The target is a bacterial flavodoxin.

Target sequence: MTGIVFGTSMGNTEEAANLIAANLGIDEVLNIADVTAAELNKYDNLIIGTSTWGSGDLQDDWDAFDWDGLNVQGKTVALFGMGDSSSYSDTYCDAMGIIYEKLSQKGANIVGAISSDGYEFDESKAVKDGKFVGLALDADNDSDKTEDRIKTWVEMIRPNFA

Starting minibinder: PVISEELREILEEVVRELRAGPPDDVEHIVRVAKKYRKAVVKEIKVFKTSEEQYRALAEFFEEEGLDSGAEELFLLAPFEH

The two are predicted to dock like this:
Amino acid sequence: MTGIVFGTSMGNTEEAANLIAANLGIDEVLNIADVTAAELNKYDNLIIGTSTWGSGDLQDDWDAFDWDGLNVQGKTVALFGMGDSSSYSDTYCDAMGIIYEKLSQKGANIVGAISSDGYEFDESKAVKDGKFVGLALDADNDSDKTEDRIKTWVEMIRPNFA
Amino acid sequence: PVISEELREILEEVVRELRAGPPDDVEHIVRVAKKYRKAVVKEIKVFKTSEEQYRALAEFFEEEGLDSGAEELFLLAPFEH
């Protein structure tokens, strides 16, 4: 059983989560503000989404979350993250990178890395060896690309979430 | 933190527009926040940390006596992305 979990303050990450859910046919879409680590531990696999706060900080609800209580050892996890490639080009999608590091340290099998080709930004904690660790999205500058980026990404990760 | 004259002028305009509507009109507050987002972000980038940037805006709004609910909603837009 796969759950989609997002953290958002203004709703852009929730909109992305709902589109991903629709494309994958997943019914379980949760706001991290409304669930506990114990509730998330019941899922076999997770798709985790976040916005970025300010100059590269973790979104508030994810920052407050009980990471120590989360068990993702050996689970398949895919990430998606929001950023503003124009106004915050030097911290683009940094919260997704922060979450990647936390999940890696907890032994998650993180899938869904994408090429950074076609993205314009200066720096990102979410980039490892020229690839985003998950799906990077930009509701502030590239909202017209969101639907296609999600569709392409979902086709790539679908085998991991059968 | 000390804000520039450019930022002060922008924020004075923000306060005027916010006060042109009810202090609990969420749609109005969000509209004004979106209208000024890029200009505000550009000017607060002289401060290096998100904490300094946030405090610079919050102190201005508190000095102006802006309703705390309106301030809280407005401040999401410059920082959430």

All structures and binding changes here come from a model's predictions of each interface, not from measurements.

## Candidate 1: H81P

The binder's last residue, H81, rests against target T52, G83, D84 and Y88, and hydrogen-bonds to the backbone of T52, G54 and D84. Would H81P strengthen the binder's grip?

Prediction: No, it weakens the modelled grip. Proline touches target M82, G83 and D84 but loses those hydrogen bonds, probably because it has no hydrogen to donate. Binder E80 gains a bond to target T8, which does not compensate.

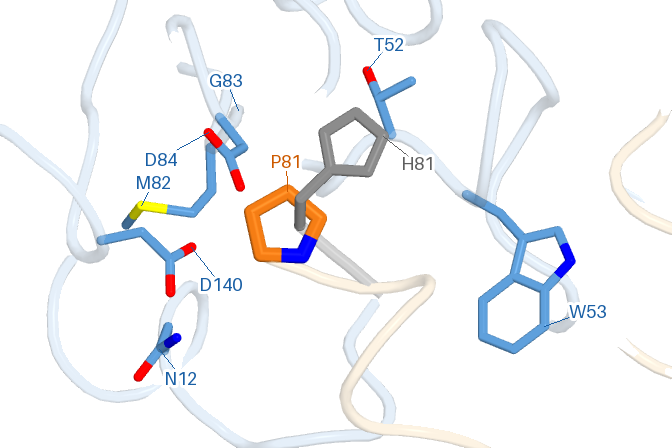
H81P near target T52, G83 and D84, with the old side chain gray, the new one orange and target residues blue. The close-ups each come from a single predicted structure, whose polar contacts are dashed; a bond that most other predictions lack is treated as absent in the text.

## Candidate 2: K45T

K45, on the binder's second helix, lies against target Y88 and hydrogen-bonds to the backbone of S87. K45T: keep or toss?

Prediction: Toss; expected binding worsens sharply. The model cannot place the binder reliably. Threonine is probably too short to make lysine's contacts.

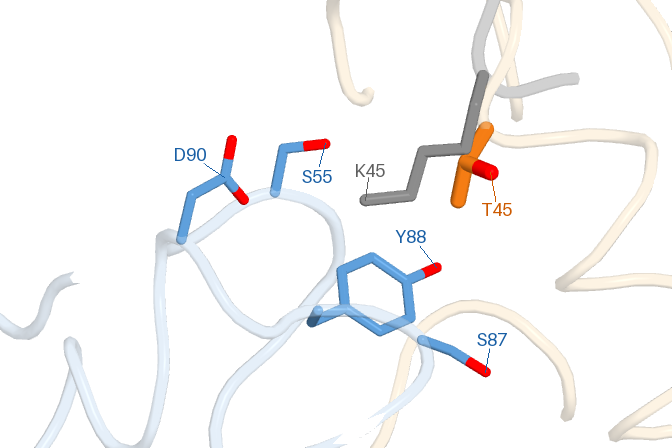
K45T with target S87, Y88 and D90.

## Candidate 3: R37H

On the same helix, binder R37 forms a salt bridge with target D84. Is R37H an improvement or a regression over the parent, the best design so far?

Prediction: A large regression in computed binding. No dependable pose emerges. Histidine is shorter and mostly uncharged, so it likely cannot sustain the bridge.

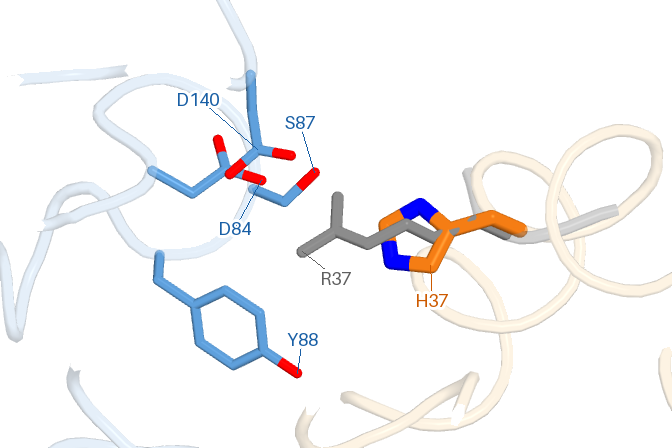
R37H laid onto the parent's pose, near target D84 and D140.

## Candidate 4: R37K

Does R37K, which offers target D84 a lysine in place of its arginine partner, make this a weaker binder?

Prediction: No, modelled binding is about unchanged, and the parent stays. Lysine bridges to target D84 and D140, while binder E80 adds a hydrogen bond to target T8. A positive charge on a long side chain seems to be what this acidic patch needs.

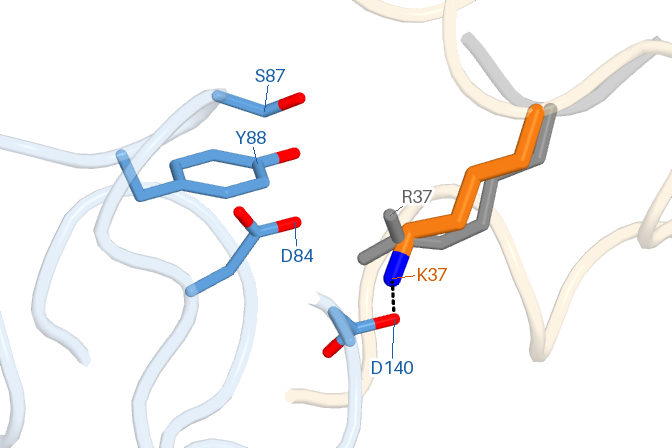
R37K beside target D84 and D140.

## Candidate 5: R37A

R37A cuts the same salt-bridging arginine down to a methyl group. If the budget covers only variants that improve binding, does it qualify?

Prediction: It doesn't; predicted binding falls steeply. The binder's placement becomes uncertain, plausibly because alanine offers the target's aspartates neither charge nor reach.

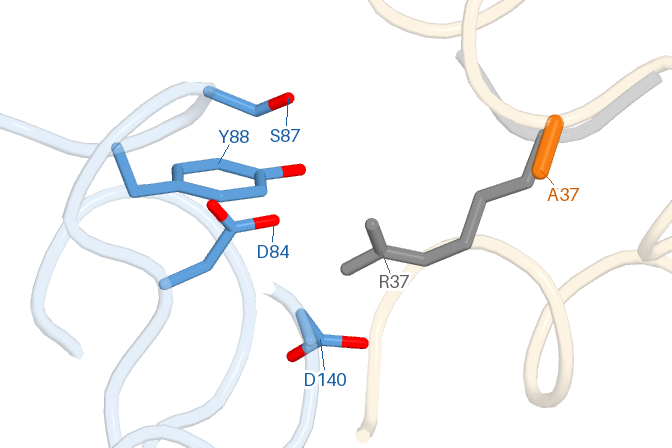
R37A laid onto the parent's pose, with target D84 and D140.

## Candidate 6: F79M

F79, on the binder's fourth helix, sits against target W53 and G54 and shares a backbone hydrogen bond with G54. Would F79M tighten the grip?

Prediction: Yes, computed binding strengthens, and F79M joins the parent. Methionine keeps the W53 contact and the backbone bond. Elsewhere, binder V41 meets target S87, binder L73 meets target M10, and binder S50 bonds to the backbone of target W53. A flexible side chain may let the surfaces settle together.

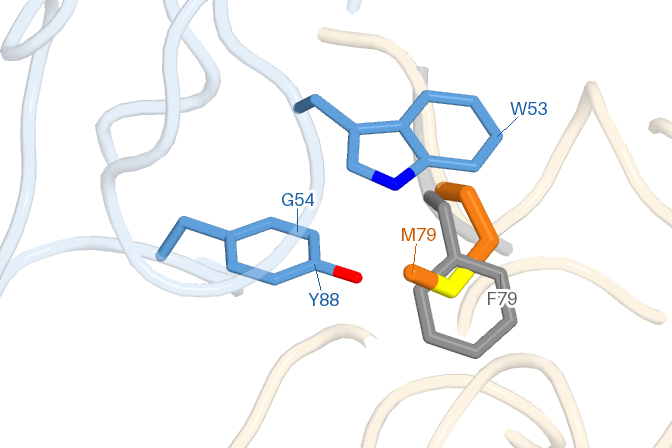
F79M with target W53, G54 and Y88.

## Candidate 7: R37Y

In the new parent, binder R37 pairs with both D84 and D140 on the target. R37Y: keep or toss?

Prediction: Toss; binding is expected to be far worse. The model finds no convincing arrangement. Tyrosine is large but neutral, suggesting that size cannot replace charge.

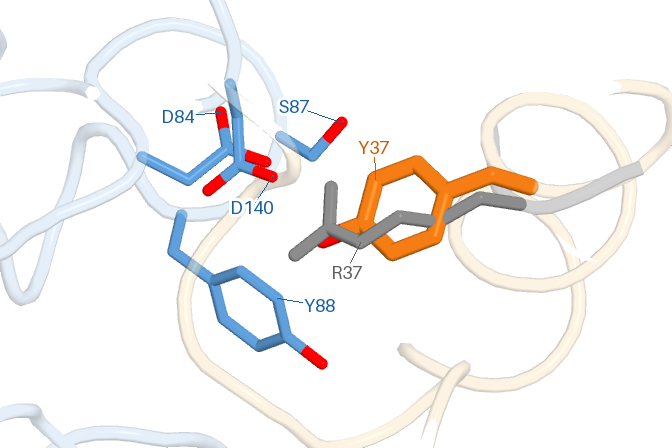
R37Y laid onto the parent's pose, near target D84, Y88 and D140.

## Candidate 8: L57V

L57, in the binder's third helix, has no consistent contact with the target. Is L57V an improvement or a regression?

Prediction: A large regression in modelled binding. Valine makes no steady contact either. Binder R37 gains packing against target D140, but binder S50 loses its bond to target W53, and binder L73 leaves target M10. A shorter, beta-branched residue may disturb the binder's own packing, though the contacts do not establish this.

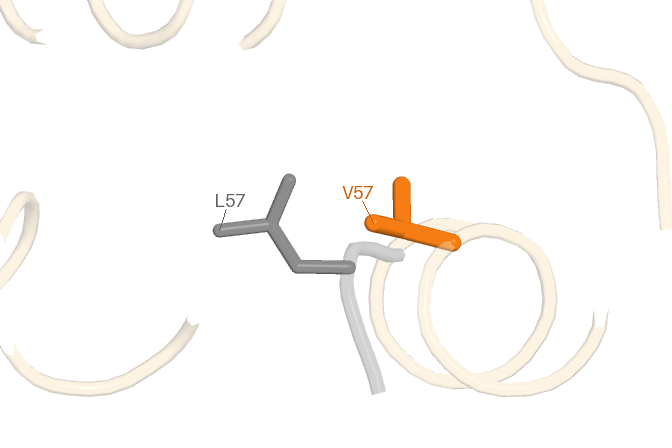
L57V, with no target residue close enough to draw.

## Candidate 9: R37H

R37H returns, now on the M79 parent, replacing the arginine that bridges target D84 and D140. Does it make a weaker binder?

Prediction: Yes, it is predicted to be weaker. Histidine hydrogen-bonds to target D140, but the salt bridges vanish. Target S87 also loses its contact with binder V41 and its hydrogen bond with binder K45. Missing charge is again the likely cause.

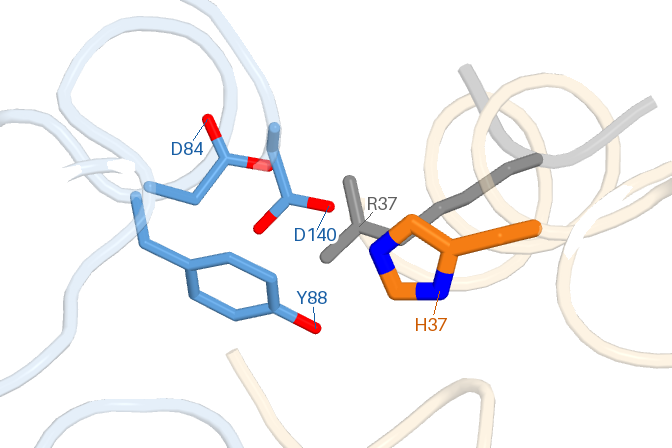
R37H with target D84, Y88 and D140.

## Candidate 10: H81Q

Binder H81 still nestles among target T52, G83, D84 and Y88, bonding to the backbone of T52, G54 and D84. On a budget reserved for better binders, does H81Q qualify?

Prediction: It qualifies; computed binding rises, and H81Q is carried forward. Glutamine keeps the packing and trades the bond to target D84 for another to the T52 backbone. Its flexible amide may fit these loops better than a ring does.

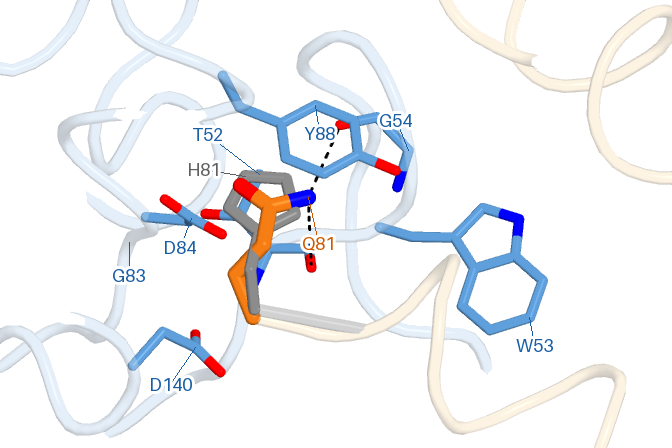
H81Q among target T52, G54, G83, D84 and Y88.

## Candidate 11: E51R

E51, on the binder's third helix, makes no lasting target contact. Would reversing its charge with E51R strengthen the grip?

Prediction: No, the expected grip weakens. Arginine finds no steady partner either, so the contacts leave this result unexplained.

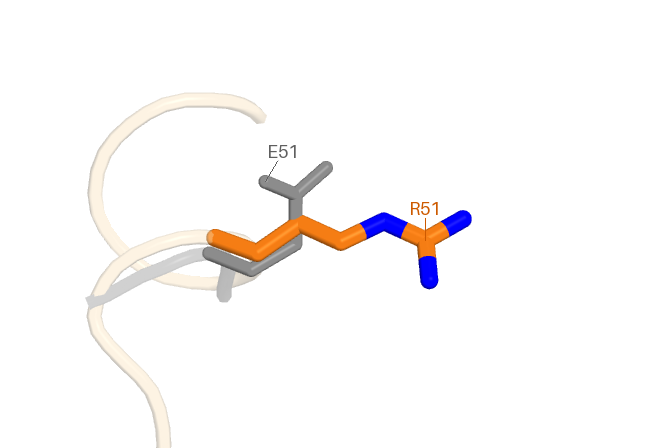
E51R, with no target residue within drawing range.

## Candidate 12: V41F

V41, on the binder's second helix, leans on target S87 and Y88. V41F: keep or toss?

Prediction: Toss; modelled binding is much worse. The complex has no trustworthy pose, perhaps because the ring overfills a space that suits valine.

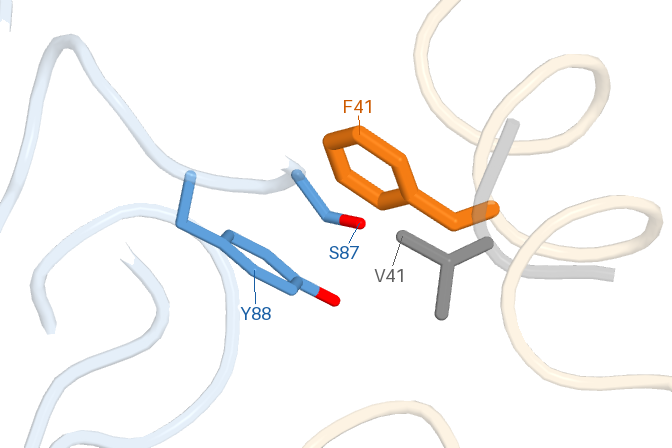
V41F beside target S87 and Y88.

## Candidate 13: P78L

P78, in the binder's fourth helix, hydrogen-bonds through its backbone to target Y88. Is P78L an improvement or a regression?

Prediction: A large improvement in predicted binding, and P78L enters the parent. Leucine keeps the same bond, and the changes appear on the second helix. Binder R37 now lies against target S87 and Y88, and binder K38 bonds to target S86. Packing is lost between binder V41 and target S87, and between binder K45 and target Y88. Removing proline's backbone constraint may let the helices reseat.

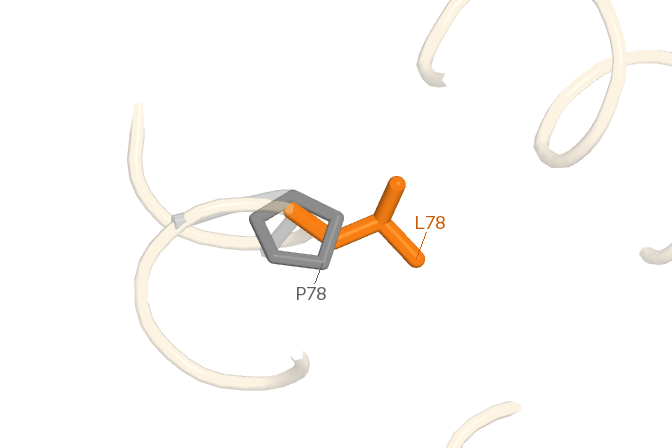
P78L, with no target residue near enough to show.

## Candidate 14: M79F

Binder M79 now touches target W53 and G54 and retains its backbone bond to G54. Does restoring phenylalanine with M79F make a weaker binder?

Prediction: No, computed binding is about the same, and M79 stays. Phenylalanine makes the same contacts. Methionine's earlier advantage apparently depends on the surrounding sequence.

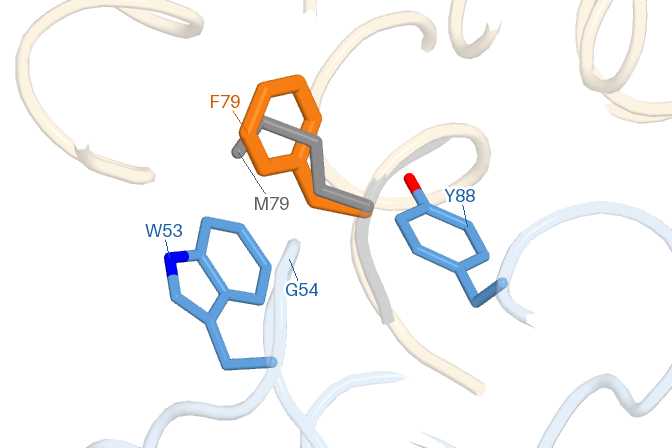
M79F with target W53, G54 and Y88.

## Candidate 15: K38R

K38, on the binder's second helix, hydrogen-bonds to target S86 and rests on S87. With funds only for improved binding, does K38R qualify?

Prediction: It doesn't; expected binding is flat, so K38 stays. Arginine keeps the bond to target S86 without the S87 packing, suggesting that either long hydrogen-bond donor can serve.

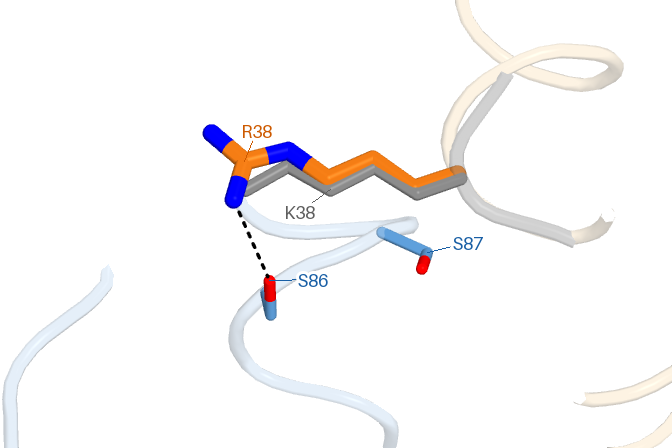
K38R beside target S86 and S87.

## What this target wants

The best design carries P78L+F79M+H81Q. Its modelled interface is confident, and it is predicted to bind far better than the start.

Final sequence: PVISEELREILEEVVRELRAGPPDDVEHIVRVAKKYRKAVVKEIKVFKTSEEQYRALAEFFEEEGLDSGAEELFLLALMEQ

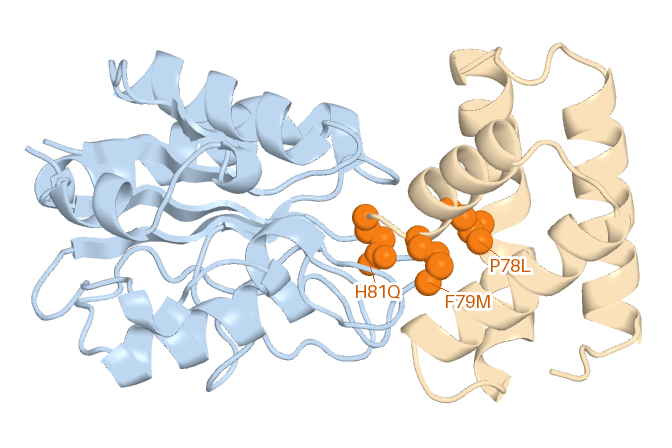
The final complex, with the target pale blue, the binder pale orange and the side chains of P78L+F79M+H81Q as orange spheres.

The predictions favor a binder whose polar tail tucks into the target's loops. Binder E80 hydrogen-bonds to target T8, S9 and S51, while position 81 does best with glutamine, among the residues tried, bonding to the backbone of target T52 and G54. Nearby, binder Y54, L73, L76 and M79 cover the hydrophobic patch formed by target M10 and W53. Of that group only position 79 is tested, and it accepts methionine or phenylalanine in the final setting. Leucine is strongly favored over proline at 78, probably through an indirect effect.

On the binder's second helix, the predictions favor a long, positive side chain at 37 facing target D84 and D140, lysine or arginine at 38, and a compact valine at 41. They also favor lysine at 45, which ends up paired with target D90.

The edits to avoid, by these predictions, are neutral residues at 37, a bulky ring at 41, a short threonine at 45 and proline at 81. Positions without steady target contacts need care too, since both L57V and E51R lower predicted binding.